Designing a nanobody against a lysine-rich helical face of a HEPN domain protein

This site posed a problem of mixed chemistry. On the HEPN domain-containing protein from Candidatus Nomurabacteria, the helices at the site presented a tryptophan, an alanine and several isoleucines among flexible, positively charged lysines. A binder had to cover nonpolar surface while leaving the nearby charges either paired or in water.

The target sequence: MSNQELIKFWFNSSKKDWEVVAVLMRSKSYMHALFFSHLSLEKYLKGMIVSNGGESPISHDLLLLAKRAKINLTDEHAKLLYEVNAFNIKARYDDYKNSFYKKATSEFTKKYISKINKFIIWLKKQ

The starting nanobody, 113 residues long: QVQLVESGGGLVQPGRSLRLSCAASGYLFDVLSLAWYRQAPGKQRELVASIDSDDNTEYADSVKGRFTISRDNGKNTVYLQMNSLKPEDTAVYYCNVGLPDYWGQGTQVTVSS

Here is the predicted structure of the unmutated complex.
């Protein structure tokens, strides 16, 4: 896969995951919508890393990915990425699943979707 | 899925005004941040204006005081009012919602005497 094809792969994969977020929101599957919002952002950051000539790490850690993408995060954005990291519960699935399900209300989920979307617009300025 | 259709471009003389529209279809419009970008021939695409879900706005320095971004959540539409147009504003104008990263055909604005 050429470098240009790899860049397109990551951004297209991010776009497809975001489309899944919208579907899950409509079906009221809020916990899964949050999980896919993390995946969409993860893949977007991996696209930025490859666009800068870097190699995409095997990681779900948005803070690490932002650092590798050479993004100078504000404190607000770093806090957001720290919080969104929790939506990917792979490492702590058994400990957090039931409490996360209960937290993932419509309003909670819409709040983070809005913050992630606004963060992406900020990234496009960088 | 969110679909974005830009309209309102055209050929105008310097000093005149145009209003661009971006009709969005789909759900979640009221929680999305929206932005207008432009790309002049031979130049990189640049952010012109953005508006978040709380109606906070930001503008490129080159358009401050001349351009106004606004939204109407009842019509799922974002607008760019462009006043005091200059030849330097000639570009294809695109709207975008952050994610998904979609770049359609845009709407051409040409400012020429």

All structures and binding effects here were computed, and none was measured. Numbering runs sequentially along each chain and follows no antibody scheme.

In the starting model, the binder's CDR1 lay across target A22, M25, R26, K110 and N117. In CDR2, binder D52 and E58 formed salt bridges with target K118 and K125, respectively, while in CDR3, binder L99 rested against target W18 and I120. Each trial was built from the best design so far, called the reference, and compared with it.

Trial 1, N to D at position 56, likely made the nanobody a tighter binder than the starting design. Neither side chain at this CDR2 position held a steady contact with the target, although binder V31 gained packing against target I113. Extra negative charge may have suited the lysine-rich surface, but the contacts gave no direct explanation. D56 was carried forward.

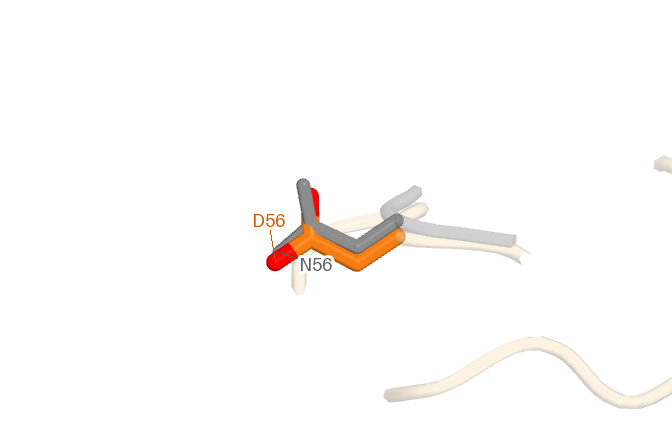
N to D at position 56, with the old side chain gray and the new one orange; target residues, blue in close-ups, are too distant to appear here. Here and below, any dashes link polar atoms that lie close in one sampled model; a bond that most other predictions lack is treated as absent in the text.

Trial 2 combined V to Q at position 31, S to V at position 33 and G to Y at position 98: predicted binding went down sharply. In the reference, binder V31 sat against target K110 and I113, binder S33 met target N117, and binder G98 grazed that same helix. The variant could not be placed reliably. Tyrosine may have been too bulky for the glycine's place, but the three effects could not be separated.

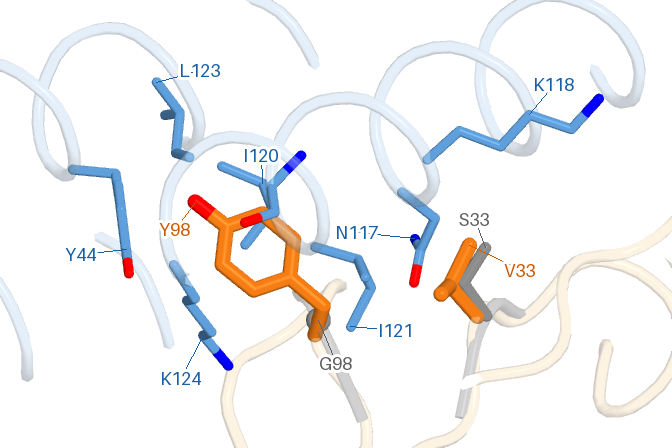
S to V at position 33 and G to Y at position 98, overlaid on the reference pose near target N117, I120, I121 and K124.

In trial 3, where S to R at position 33 was made alone, predicted affinity slipped. The small CDR1 serine had touched target N117, and the arginine variant gave no dependable pose to explain the loss. The reference stayed as it was.

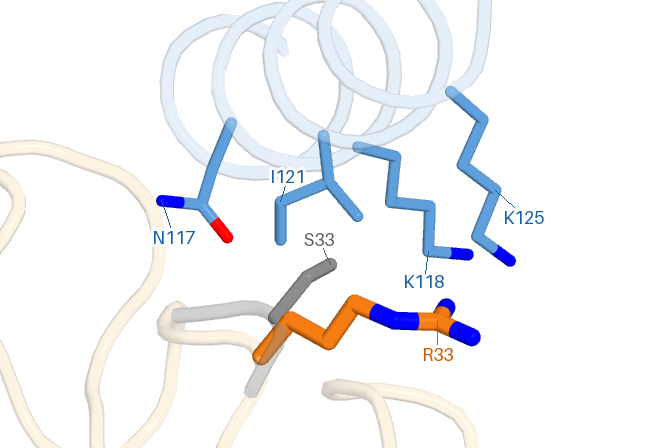
S to R at position 33, with target N117, K118, I121 and K125.

For trial 4, with S to R at position 33, D to Y at position 52 and S to G at position 53, affinity was estimated to be far higher than that of the reference. Binder R33 made a backbone hydrogen bond with target N117 and lay against I121. Binder Y52 kept the packing on target K118 without the aspartate's salt bridge, and binder D56 now paired with that lysine. Glycine at 53 gave up the hydrogen bond to target S114.

The pose shifted too, bringing binder D30 against target K110 and breaking, among other contacts, the hydrogen bond from binder N96 to target K124. Since R33 alone had been unfavorable, its effect apparently depended on its neighbors, or they outweighed it. All three substitutions entered the reference.

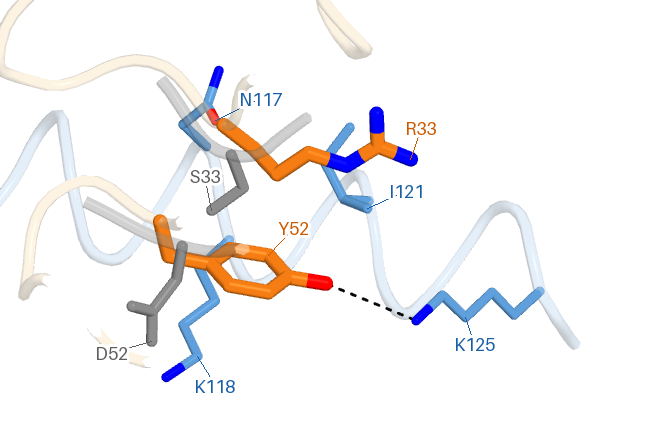
S to R at position 33 and D to Y at position 52, with target N117, K118, I121 and K125.

Trial 5, D to F at position 30, likely produced a much looser binder than the reference. The CDR1 aspartate had packed against target K110 and formed a salt bridge with it. No trustworthy pose emerged for the variant, but phenylalanine cannot supply that charge pairing, which plausibly contributed to the loss. D30 stayed.

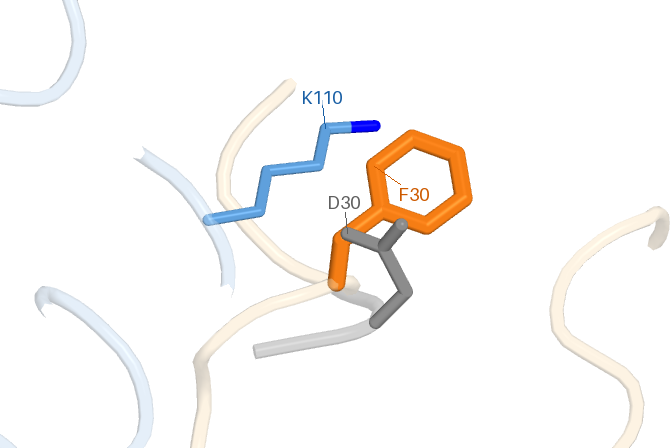
D to F at position 30, overlaid on the reference pose beside target K110.

Trial 6 was L to F at position 32: predicted binding went up. Leucine had only brushed target W18 and N117, whereas phenylalanine packed against W18, A22, I113 and N117. The larger, flat ring seemed to fill a mostly nonpolar space between helices. Binder L99 also gained contact with target I121, and binder P100 with target A22, although binder D30 lost its packing on target K110. F32 was kept.

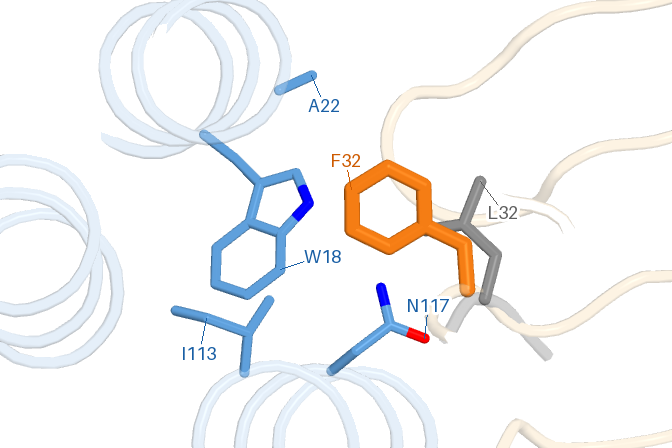
L to F at position 32, among target W18, A22, I113 and N117.

In trial 7, where F to L at position 32, R to N at position 33 and P to L at position 100 were made, modelled affinity fell steeply. Binder L32 retained only target W18, and binder N33 touched target N117 without reaching I121. Binder L100 contacted target K15, W18 and E19 but left A22. Undoing the favorable phenylalanine probably explained part of the loss, though the shares were unknown. None was kept.

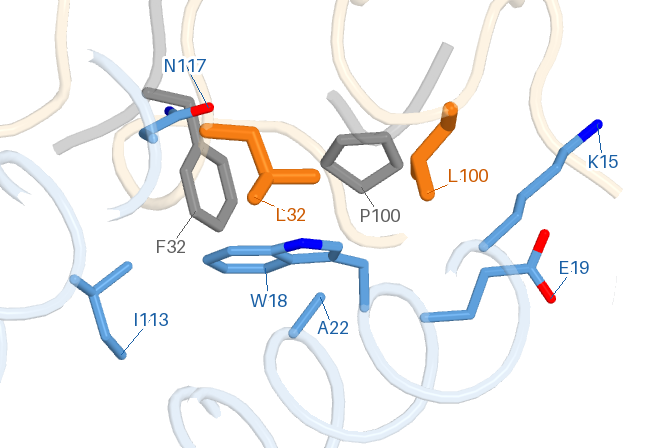
P to L at position 100 and F to L at position 32, with target K15, W18, E19, A22, I113 and N117.

The affinity of the trial 8 variant, Y to T at position 52, was estimated to be far below that of the reference. The tyrosine had lain against target K118 and I121 and hydrogen bonded to K125. The variant's placement was uncertain, but a short, branched threonine would presumably struggle to span those residues.

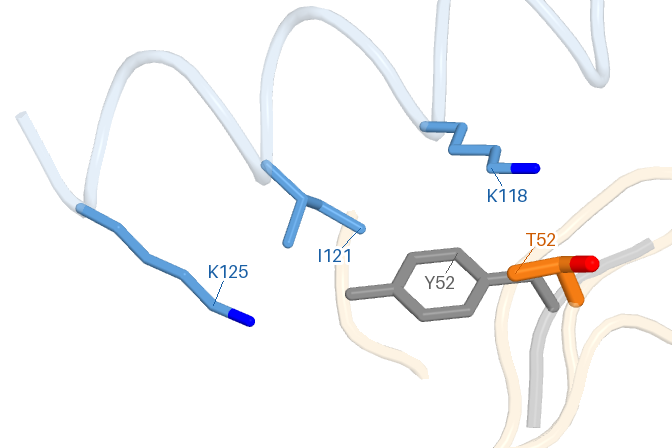
Y to T at position 52, with target K118, I121 and K125.

Carrying F to W at position 32, Y to F at position 52 and L to V at position 99, the trial 9 binder was predicted to be severely impaired in binding. Binder W32 only skimmed target W18, A22 and N117. Binder F52 met target N117 and K118, losing I121 and the hydrogen bond to K125. Binder V99 kept much of leucine's packing but lost the backbone hydrogen bond to target N117. Each substitution was chemically conservative, yet each cost contacts, and none could be singled out.

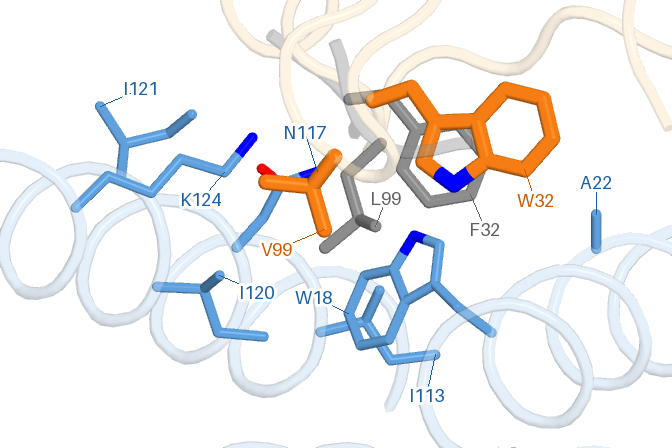
L to V at position 99 and F to W at position 32, with target W18, A22, I113, N117, I120 and I121.

Trial 10, with D to F at position 30, Y to F at position 52 and G to L at position 53, likely made binding much looser. Binder F30 found no steady partner in place of the salt bridge to target K110, and binder F52 retained only target K118. In a shifted pose, binder L53 contacted target K110, I113 and S114, the very residues that binder V31 lost. The leucine's new contacts therefore seemed to replace existing ones, though its own effect was not isolated.

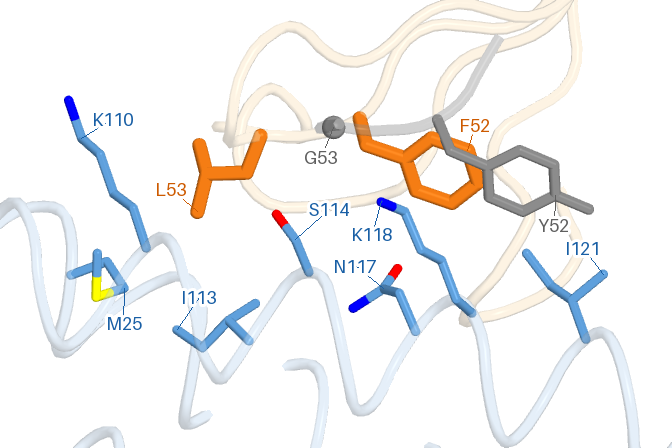
Y to F at position 52 and G to L at position 53, with target K110, I113, S114, K118 and I121.

Trial 11 was R to P at position 33: computed binding dropped a long way. Arginine had provided a backbone hydrogen bond with target N117 and packing against I121. Proline lacks an amide hydrogen and restricts the backbone, so it may have disturbed that bond or the shape of CDR1, but there was no reliable pose to check.

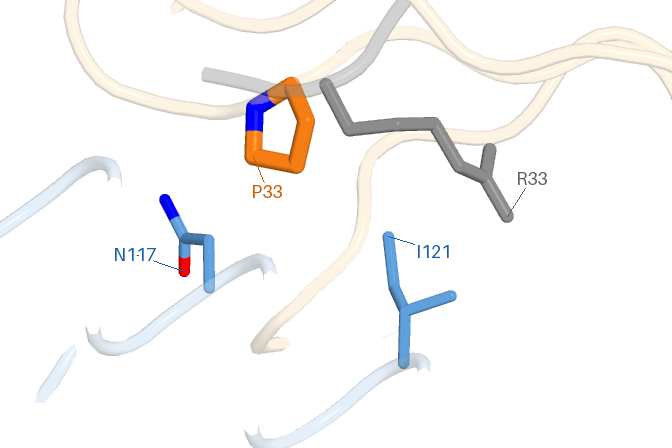
R to P at position 33, beside target N117 and I121.

In trial 12, where V to L at position 31, Y to N at position 52 and L to M at position 99 were made, expected affinity fell heavily. All three binder loops were affected: V31 had covered target K110, I113 and S114, Y52 had reached from target K118 to K125, and L99 had sat against target W18, I120 and I121. The variant's binding geometry was unresolved, leaving the cause open.

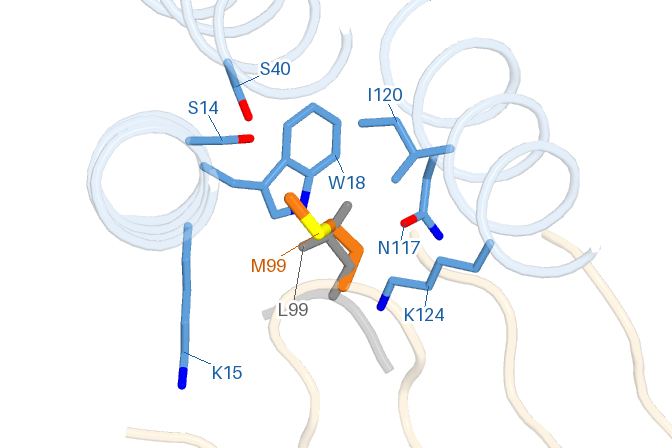
L to M at position 99, with target residues including W18, N117, I120 and K124.

For trial 13, Y to E at position 52, affinity was estimated to be much lower than that of the reference. Glutamate still touched target K118 but formed no salt bridge, and the tyrosine's contacts with target I121 and K125 disappeared. Binder E58 also lost its salt bridge to target K125. Even among lysines, the ring's shape and reach apparently mattered more here than another negative charge.

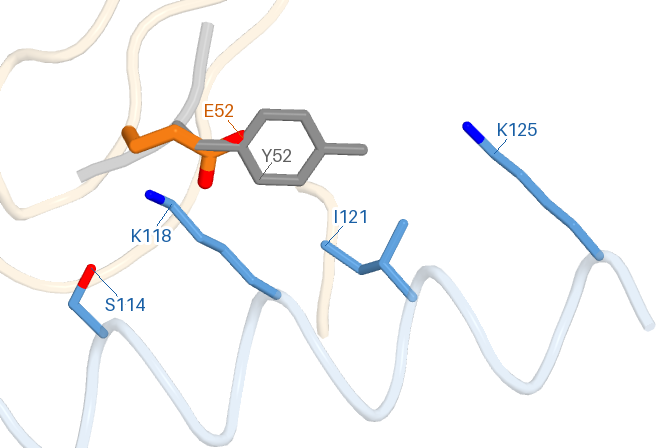
Y to E at position 52, with target S114, K118, I121 and K125.

Carrying F to W at position 32 alone, the trial 14 binder was predicted to bind less well than the reference. Tryptophan kept the packing against target W18, A22 and I113 but lost N117. With leucine also less favorable, the space seemed to suit the size and shape of a phenyl ring.

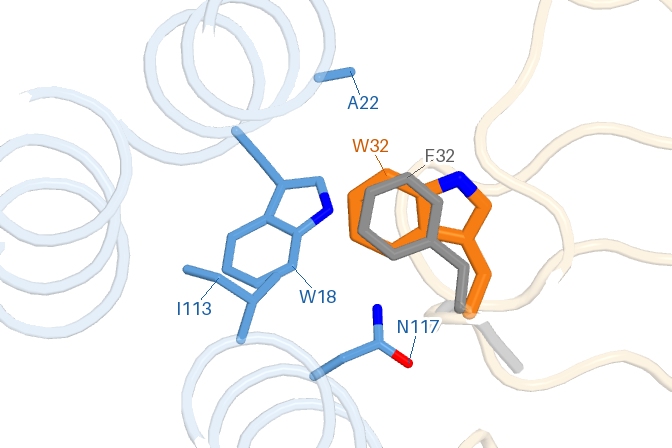
F to W at position 32, among target W18, A22, I113 and N117.

Trial 15, R to Y at position 33, likely made the nanobody a looser binder. Tyrosine preserved the backbone hydrogen bond with target N117 and the packing on I121, so local contacts did not explain the result. The cost may have arisen in CDR3, where binder L99 lost its hold on those same target residues and binder P100 left target W18, despite new contacts from that loop to target E19.

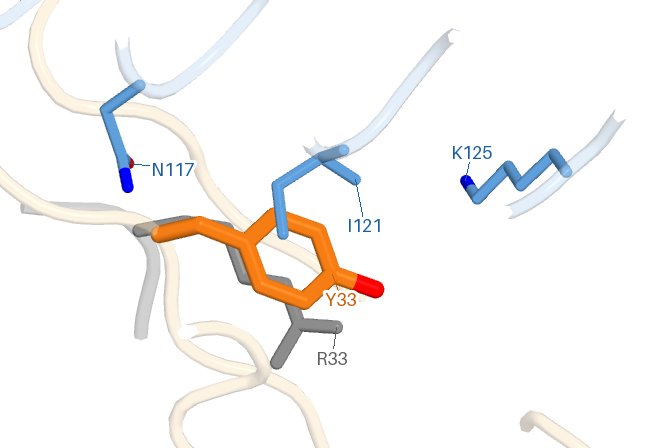
R to Y at position 33, with target N117, I121 and K125.

Trial 16 was G to R at position 98: predicted binding went down steeply. The CDR3 glycine had lightly touched target K124, and the variant could not be positioned with confidence. Crowding or an altered loop shape would fit both this result and the earlier variant containing Y98, and arginine may also have been repelled by the lysine.

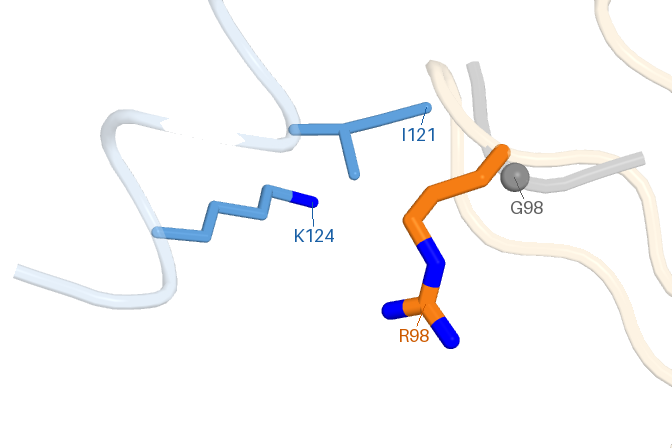
G to R at position 98, beside target I121 and K124.

The best design overall came from trial 6 and differed from the start by F32, R33, Y52, G53 and D56. It was predicted to bind far better than the starting nanobody, with a confidently modelled interface.

Its sequence: QVQLVESGGGLVQPGRSLRLSCAASGYLFDVFRLAWYRQAPGKQRELVASIYGDDDTEYADSVKGRFTISRDNGKNTVYLQMNSLKPEDTAVYYCNVGLPDYWGQGTQVTVSS

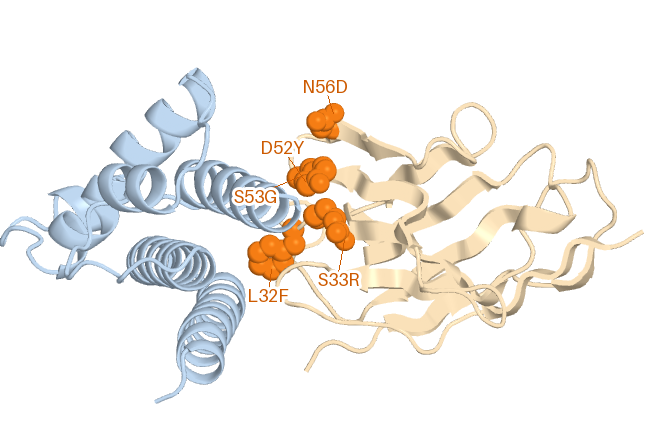
The whole final complex, with the target pale blue, the binder pale orange and the side chains that differ from the start as orange spheres.

The predictions favored a closely fitted nonpolar center with acidic residues around it. At the center, binder position 32 did best as phenylalanine against target W18, A22, I113 and N117. Binder V31, L99 and P100 supplied neighboring packing, although they were changed only in combinations. Position 52 favored tyrosine, with its ring against target K118 and I121 and a hydrogen bond to K125. Position 33 favored arginine over tyrosine or proline once Y52 and G53 were present. Around this center, binder D30 paired with target K110, binder D54 and D56 with target K118, and binder E58 with target K125.

The predictions argued against trading the acid at binder position 30 for phenylalanine, shortening the side chain at 52, using leucine or tryptophan at 32, or placing proline at 33. They also favored keeping glycine at 98 and, on weaker evidence from combined substitutions, at 53.